Designing a nanobody against a RelE/ParE family toxin

This site poses a problem of mixed chemistry. The target, a type II toxin-antitoxin system toxin of the RelE/ParE family, offers an exposed strand beside helices where hydrophobic side chains lie among charged ones. A binder has to satisfy backbone hydrogen bonds, cover nonpolar surface and accommodate charges, all within a small area.

Target sequence: MYSLEVERSCEAVIRKRCKKNKVLREALEKKIKQVLVNPHAFKPLRAPLENTWRVHILGSFVLIYDIDEKRKVVRLLKFAHHDEAYD

Starting nanobody: QVQLQESGGGLVQTGGSLRLSCKASGRILDDYVIAWSRQAPGKQREFVASIDWNAPATYYSGSVKGRFTVSRDNAKETVYLQMNDLKPEDSAVYYCAAGKSFLHFLYGSEKVYWGRGTQVTVSS

The predicted pose of the binder on its target:
């Protein structure tokens, strides 16, 4: 099982988006737990985001993470609305 | 009810190490998470690390970047925070907390039990 690290900028977005949105909070938590069990089960991204992975939350948000296999750590890098994630 | 008592704070030099303990007692449900948060003067309380009470999952703020390790000893009802390579910006009051999800500590849910805190001061 992997541990989770949350980058400061990602943490701030989670705090802002999840503060008053219970449905989003619960969906995000469930997905994060799924990722920690098997982080390689989801879609990897390619350059320029080498060694990164993407999952969707409720169809409208994306969570981007990388994997530090040596430490068995999943690092949450970005949480964003689907339209904003592809700037 | 959940009761939390922190200990192990103190003064340490930059680069040093310190281990905090949180004795957790009372009715701790299987799906509870025990967390460490900290608050420096003039700043808002921030999440540091958490561990599921009865599962292996651990969670960290990027601000501690592999320097801190959370662990537990359920037989002693104690959660630990091992802090290595300490920096002056780590100086804060460290709080132990209990809730049903690590996300509760990020957005400040009212359904969180808090300890009284222990001071950590890192000198340059």
């Amino acid at each position: 099982m992997y541990s989770l690290e949350v980058e400061r900028s990602c943490e701030a977005v989670i705090r802002k988006r999840c503060k008053k949105n219970k449905v989003l909070r619960e969906a995000l938590e469930k997905k994060i737990k799924q990722v920690l069990v098997n982080p390689h089960a989801f879609k990897p991204l390619r350059a320029p985001l080498e060694n990164t992975w993407r999952v969707h939350i409720l169809g409208s948000f994306v969570l981007i993470y990388d994997i530090d296999e040596k430490r068995k750590v999943v690092r949450l890098l970005k949480f964003a609305h689907h339209d904003e994630a592809y700037d | 009810q959940v009761q939390l008592q922190e200990s192990g704070g103190g003064l340490v030099q930059t680069g040093g190490s310190l281990r905090l303990s949180c004795k957790a007692s009372g009715r701790i449900l299987d799906d509870y998470v025990i967390a460490w948060s900290r608050q420096a003067p003039g700043k808002q309380r921030e999440f540091v690390a958490s561990i599921d009470w009865n599962a292996p999952a651990t969670y960290y703020s990027g601000s501690v970047k592999g320097r801190f390790t959370v662990s537990r000893d359920n037989a002693k009802e104690t959660v630990y925070l091992q802090m290595n390579d300490l920096k002056p910006e780590d100086s804060a009051v460290y709080y132990c907390a209990a809730g049903k999800s690590f996300l509760h500590f990020l957005y400040g849910s009212e359904k969180v039990y808090w300890g009284r805190g222990t001071q950590v001061t890192v000198s340059s």

Numbering is sequential along each chain and follows no antibody scheme. All structures and effects described here are predictions from a model, and none has been tested in the laboratory.

At the start, binder T58, Y60 and G62 form backbone hydrogen bonds with L4 and V6 of the target's strand, and binder E46 makes a salt bridge with target R8. The CDR3 loop lies against the helices. Each trial is compared with the working design, the best one so far.

1. F102→L, in CDR3, is predicted to impair binding. The phenylalanine rests on target L4 and I32, whereas the leucine variant cannot be placed reliably on the target. Leucine is hydrophobic too, so the loss may reflect the ring's greater reach and flat face.

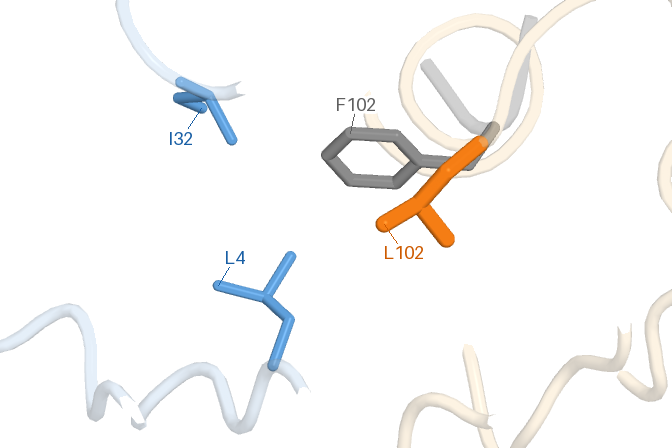
F102→L near target L4 and I32, with the old side chain gray, the new one orange and target residues blue. The close-ups each come from a single predicted structure, whose polar contacts are dashed; the discussion ignores those that don't recur across predictions.

2. With A57→V, in CDR2, predicted affinity falls. The alanine only grazes target M1, and with valine the model settles on no clear binding mode. So faint a contact does not explain the loss.

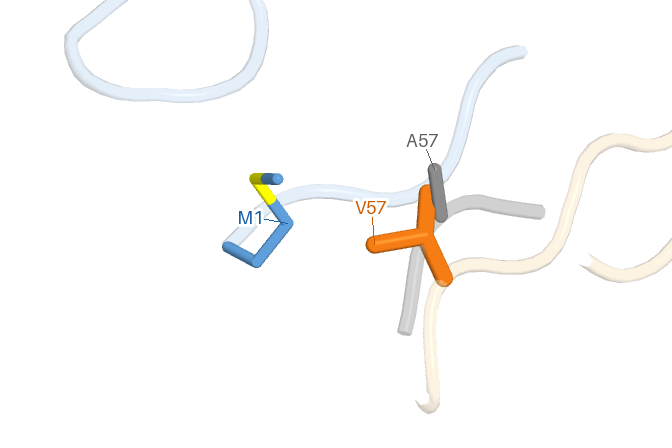
A57→V beside target M1.

3. The CDR2 pair A57→I and T58→V is predicted to be deleterious. A57 brushes target M1, while T58 bonds to target L4 through its backbone, which valine could in principle also do. The variant's placement is uncertain, and neither mutation can be blamed individually.

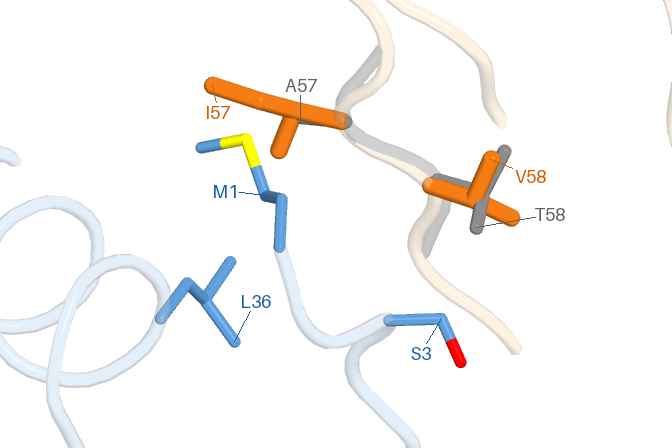
A57→I and T58→V, laid onto the earlier pose, with target M1, S3 and L36.

4. Y107→F, in CDR3, lowers predicted affinity. The tyrosine lies against target R15, K19 and R25 and hydrogen-bonds to R25, but the variant has no dependable pose. Since only the hydroxyl is removed, that polar group probably helps hold the ring among these basic residues.

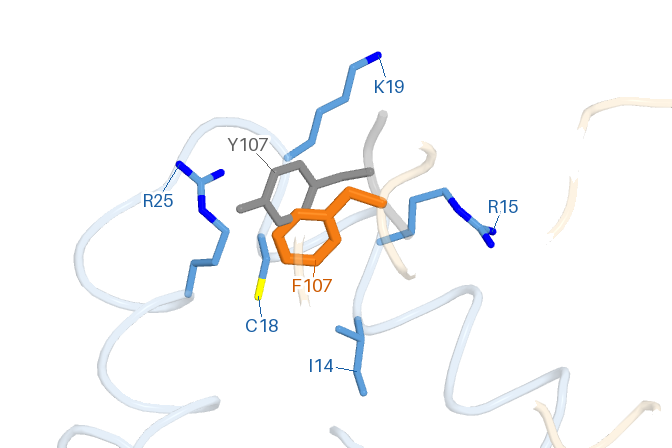
Y107→F among target I14, R15, C18, K19 and R25.

5. N54→S in CDR2, with L106→Y and Y107→F in CDR3, is predicted to impair binding. N54 has no lasting target contact, while L106 touches target E11 and makes a backbone hydrogen bond to R15. No convincing complex emerges. Losing the Y107 hydroxyl could be enough, as in trial 4, so we learn little about the other two mutations.

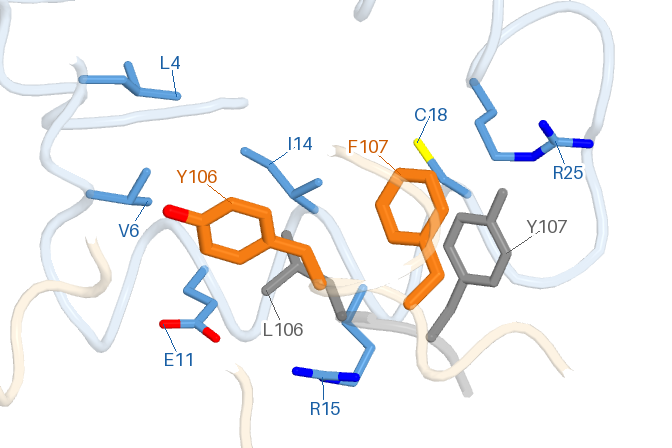
L106→Y and Y107→F with target V6, E11, I14, R15 and R25.

6. Y59→V in CDR2 and L103→I in CDR3 together raise predicted affinity sharply. Valine keeps the tyrosine's contact with target L4 but gives up L36. Isoleucine stays on target E29 and trades R25 for the hydrophobic L28. Binder L106 now reaches target V6 and binder Y107 reaches I14, although the backbone bond to target R15 and binder P56's contact with M1 disappear. The loop seems to settle onto more nonpolar surface. The credit belongs to the pair, and both enter the working design.

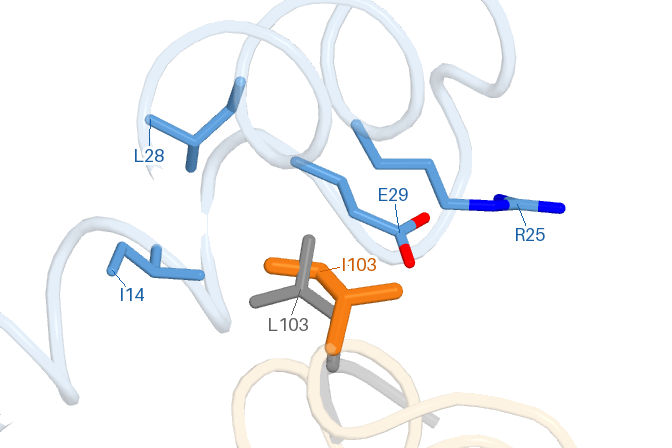
L103→I with target I14, R25, L28 and E29.

7. Three CDR3 mutations, I103→H, L106→E and Y107→Q, are predicted to be strongly deleterious. The original side chains cover target L28, V6, I14 and C18, among others, and the variant finds no reliable position. Polar replacements probably suit this hydrophobic patch poorly, though their separate effects are unknown.

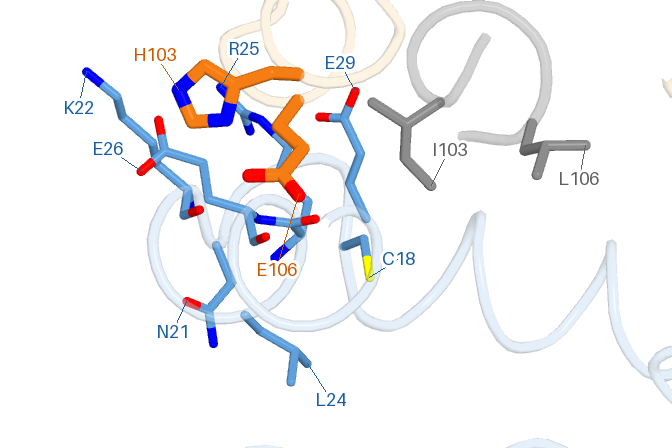
I103→H and L106→E, laid onto the earlier pose, near target C18, R25, E26 and E29.

8. Predicted affinity drops steeply with Y107→R. The tyrosine contacts target I14, C18, K19 and R25, with a hydrogen bond to R25, whereas arginine puts a positive charge next to that same R25. Repulsion and lost ring packing are the likely costs. Binder I103 gains contacts with target I14 and R25, but these do not compensate.

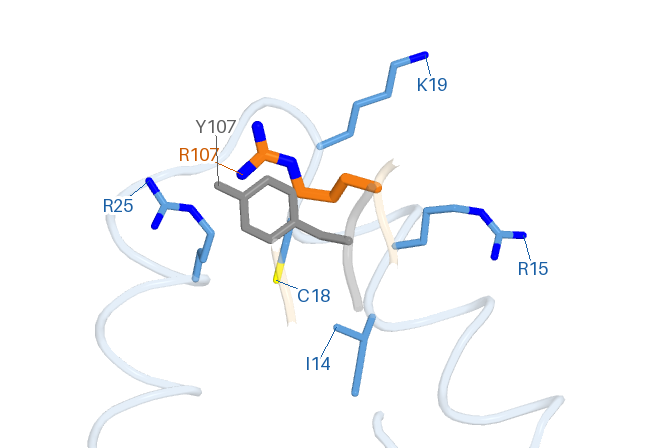
Y107→R facing target I14, R15, C18, K19 and R25.

9. L106→P is predicted to impair binding severely. Leucine covers target V6 and I14, while proline touches R15 instead. The neighboring binder Y107 also loses target C18, K19 and its hydrogen bond to R25. Proline's constrained backbone may reshape the loop, spreading the damage beyond one position.

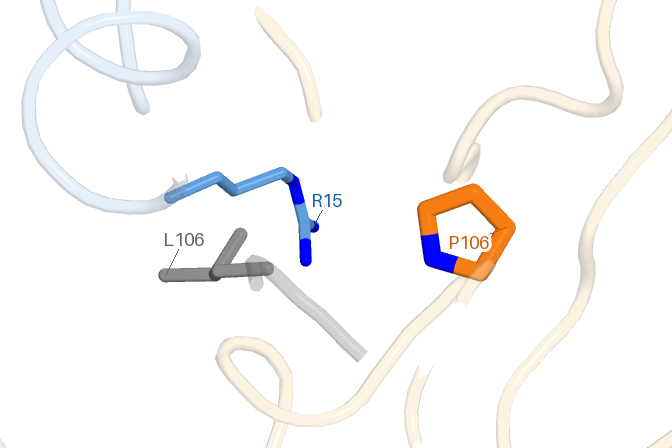
L106→P near target R15, with the old binder laid onto the new pose.

10. A57→V, tried on the present working design, is predicted to be beneficial and is kept. Alanine has no persistent contact here, and valine just reaches the hydrophobic target L36. Binder Y60 gains target S3, while binder Y107 loses I14. The same mutation was unfavorable in trial 2. Perhaps replacing the bulky Y59, which lay on target L36, has made room for it.

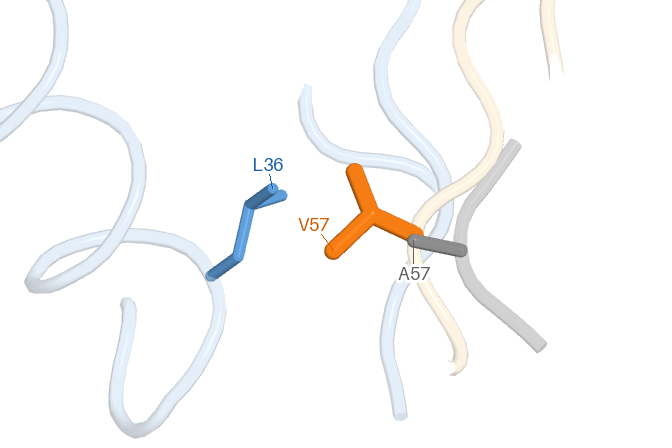
A57→V beside target L36.

11. With V59→A, in CDR2, predicted affinity falls a long way. Both side chains touch target L4, but binder F102 loses target E29 and K33, and framework residues R45 and F47 gain backbone bonds to target R15 and E11. This suggests that the nanobody shifts when too little bulk supports it on the strand.

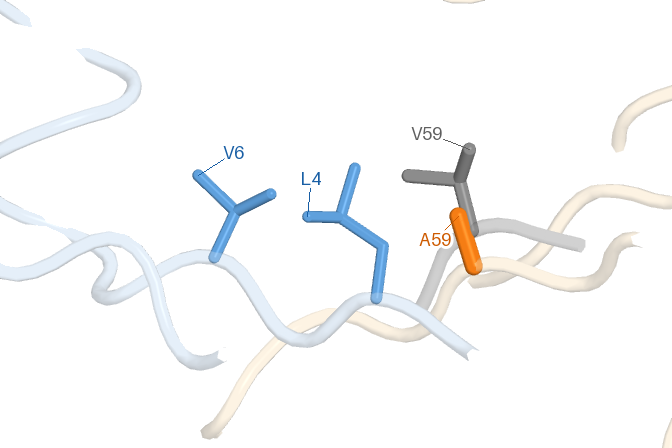
V59→A with target L4 and V6.

12. F102→I is predicted to be highly deleterious. In the working design the ring lies across target E29, I32 and K33, while isoleucine keeps no stable contact at all. Together with the leucine result, this suggests that shorter aliphatic side chains cannot span this helical surface.

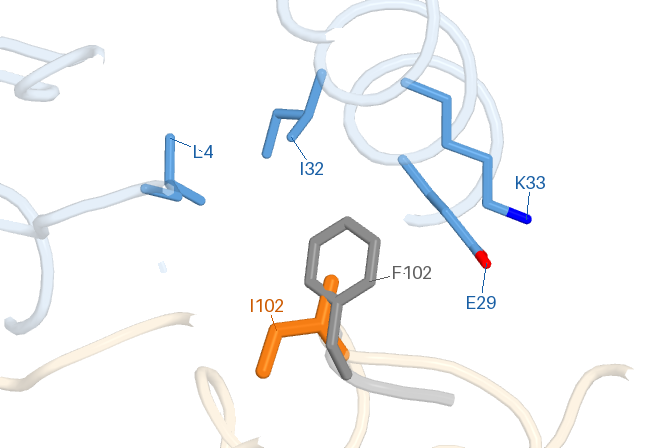
F102→I with target L4, E29, I32 and K33.

13. S101→M, F105→N and L106→F, all in CDR3, bring a large fall in predicted affinity. Methionine cannot reproduce the serine hydroxyl's hydrogen bonding, and S101 bonds to target E29. F105 only skims target R15, and L106 covers V6 and I14. The variant's pose is unresolved, so we cannot tell which change matters.

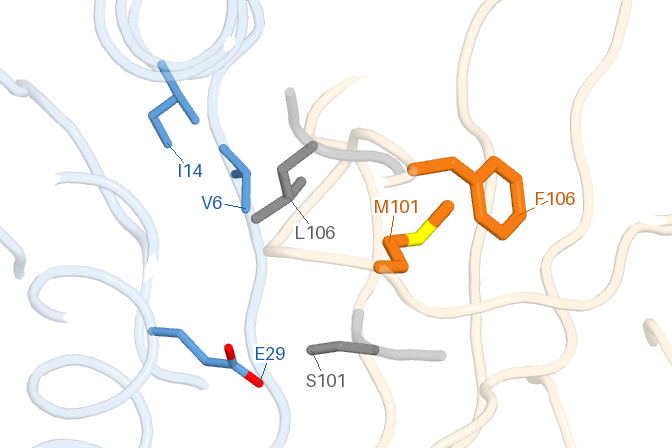
S101→M and L106→F, laid onto the earlier pose, with target V6, I14 and E29.

14. V112→I, in CDR3, is predicted to improve binding and joins the working design. Neither residue makes sustained contact with the target. Binder T58 gains a hydrogen bond to target S3 as binder Y60 loses its contact there. An indirect effect on the loop is possible, but the contacts offer no clear explanation.

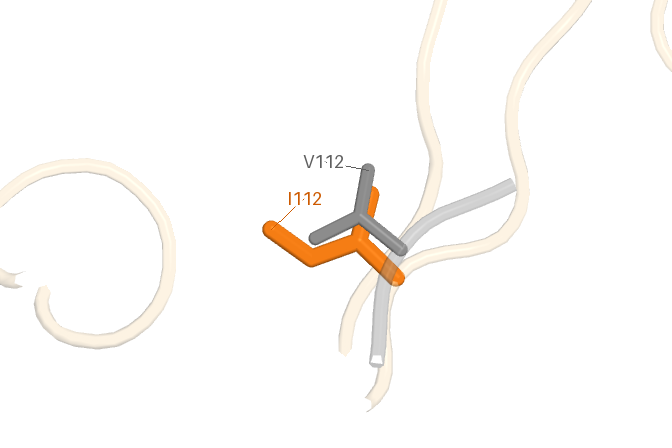
V112→I, with no target residue close enough to be drawn.

15. Combining V59→Y, I103→W and Y107→Q is predicted to impair binding greatly. V59 sits on target L4, I103 on L28 and E29, and Y107 on C18, K19 and R25. The model cannot place the variant with confidence. Crowding at the first two positions and loss of the ring at the third are all plausible causes.

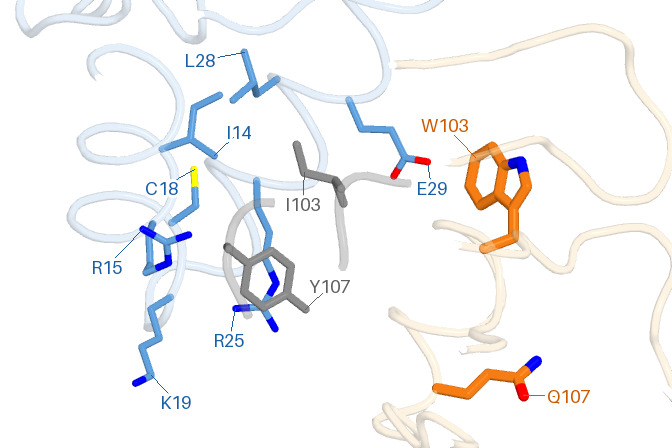
I103→W and Y107→Q, laid onto the earlier pose, with target C18, K19, R25, L28 and E29.

16. F102→I, now alongside I112, lowers predicted affinity markedly. The contacts with target E29, I32 and K33 vanish as before, and nothing else at the interface changes. That makes the missing ring the most direct explanation.

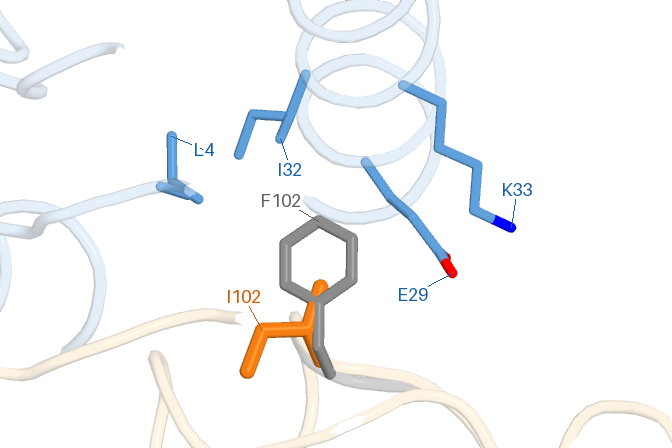
F102→I with target L4, E29, I32 and K33.

17. L106→Y, on its own, is predicted to be neutral. Tyrosine covers the same target V6, E11 and I14 as leucine and adds a backbone hydrogen bond to R15. Binder D52 gains a salt bridge with target K33, but binder F102 loses E29 and K33. Gains and losses may roughly cancel, and the working design keeps leucine.

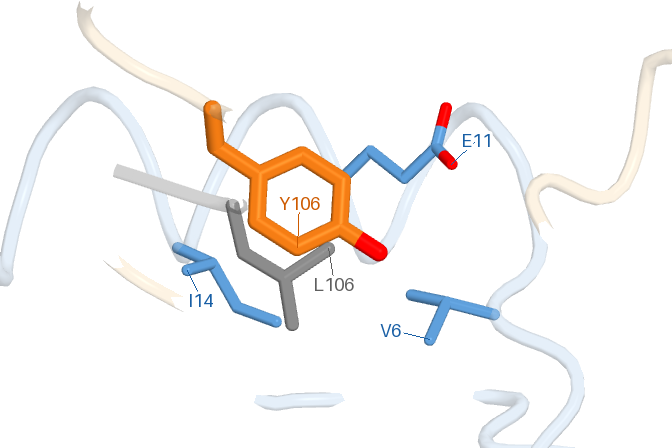
L106→Y against target V6, E11 and I14.

18. I28→S in CDR1, paired with F102→I, is predicted to be strongly deleterious. Binder position 28 stays clear of the target with either residue, while position 102 again lets go of target E29, I32 and K33. F102→I alone causes a large loss, so the serine need not be contributing.

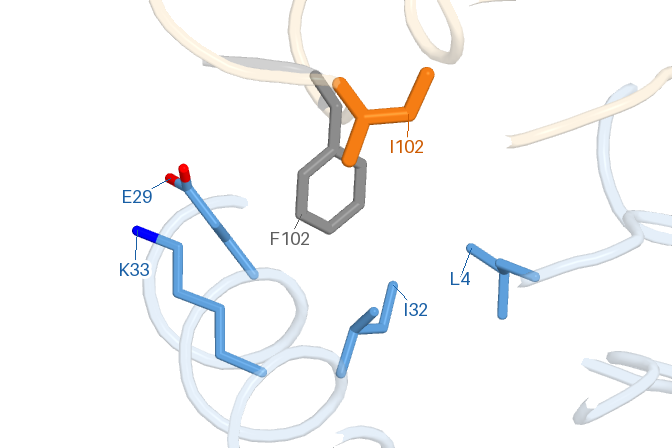
F102→I with target L4, E29, I32 and K33.

19. Predicted affinity rises with P56→K in CDR2 plus H104→Q and E110→N in CDR3. Proline rests on target M1, which lysine hardly reaches, and positions 104 and 110 hold no regular target contact before or after. Binder V57 now sits properly against target L36, while binder T58 loses its bond to S3. Removing proline might let CDR2 relax, but no mutation is isolated. All three are kept.

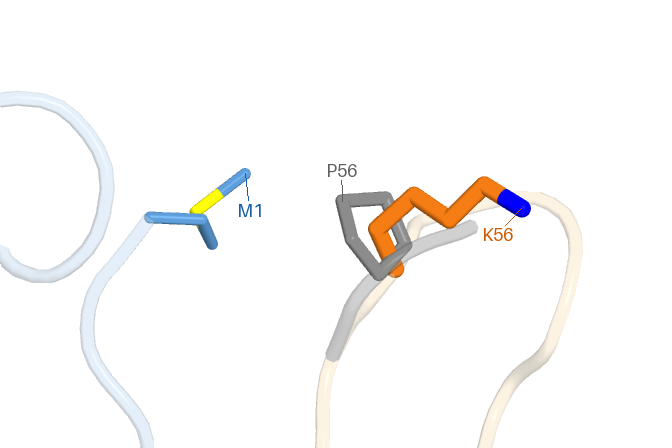
P56→K beside target M1.

This last working design is the best overall, with a confidently modelled interface and much stronger predicted binding than the start. It carries P56→K, A57→V, Y59→V, L103→I, H104→Q, E110→N and V112→I.

Final nanobody: QVQLQESGGGLVQTGGSLRLSCKASGRILDDYVIAWSRQAPGKQREFVASIDWNAKVTVYSGSVKGRFTVSRDNAKETVYLQMNDLKPEDSAVYYCAAGKSFIQFLYGSNKIYWGRGTQVTVSS

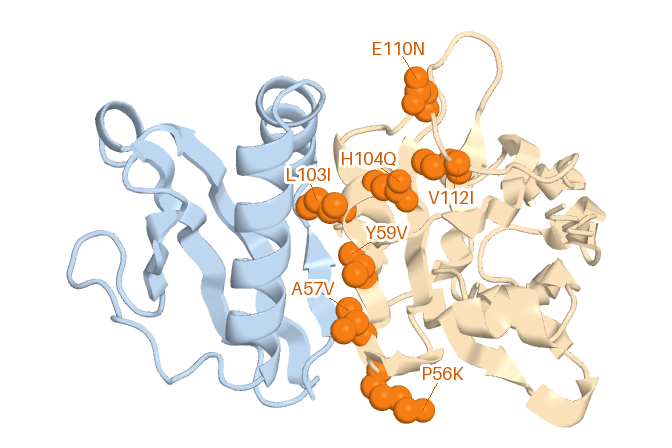
The whole final complex, with the target pale blue, the binder pale orange and side chains that differ from the start shown as orange spheres.

What does this target want from a binder? Along its strand, the predictions favor backbone pairing of binder T58, Y60 and G62 with target L4 and V6, flanked by compact hydrophobic side chains: V59 on target L4 and, in that setting, V57 on target L36. The salt bridge from binder E46 to target R8 is present in both the starting and final designs, though no trial tests it.

On the helices, the predictions favor an aromatic ring at binder 102 across target E29, I32 and K33, and isoleucine at 103 against target L28, a choice supported only together with V59. Binder 106 suits leucine or tyrosine over target V6 and I14. Binder 107 suits tyrosine, whose ring and hydroxyl meet target C18, K19 and R25.

The predictions disfavor leucine or isoleucine at binder 102, alanine at 59, proline at 106, and either phenylalanine or a positive charge at 107. They also argue against making the hydrophobic CDR3 contacts polar all at once.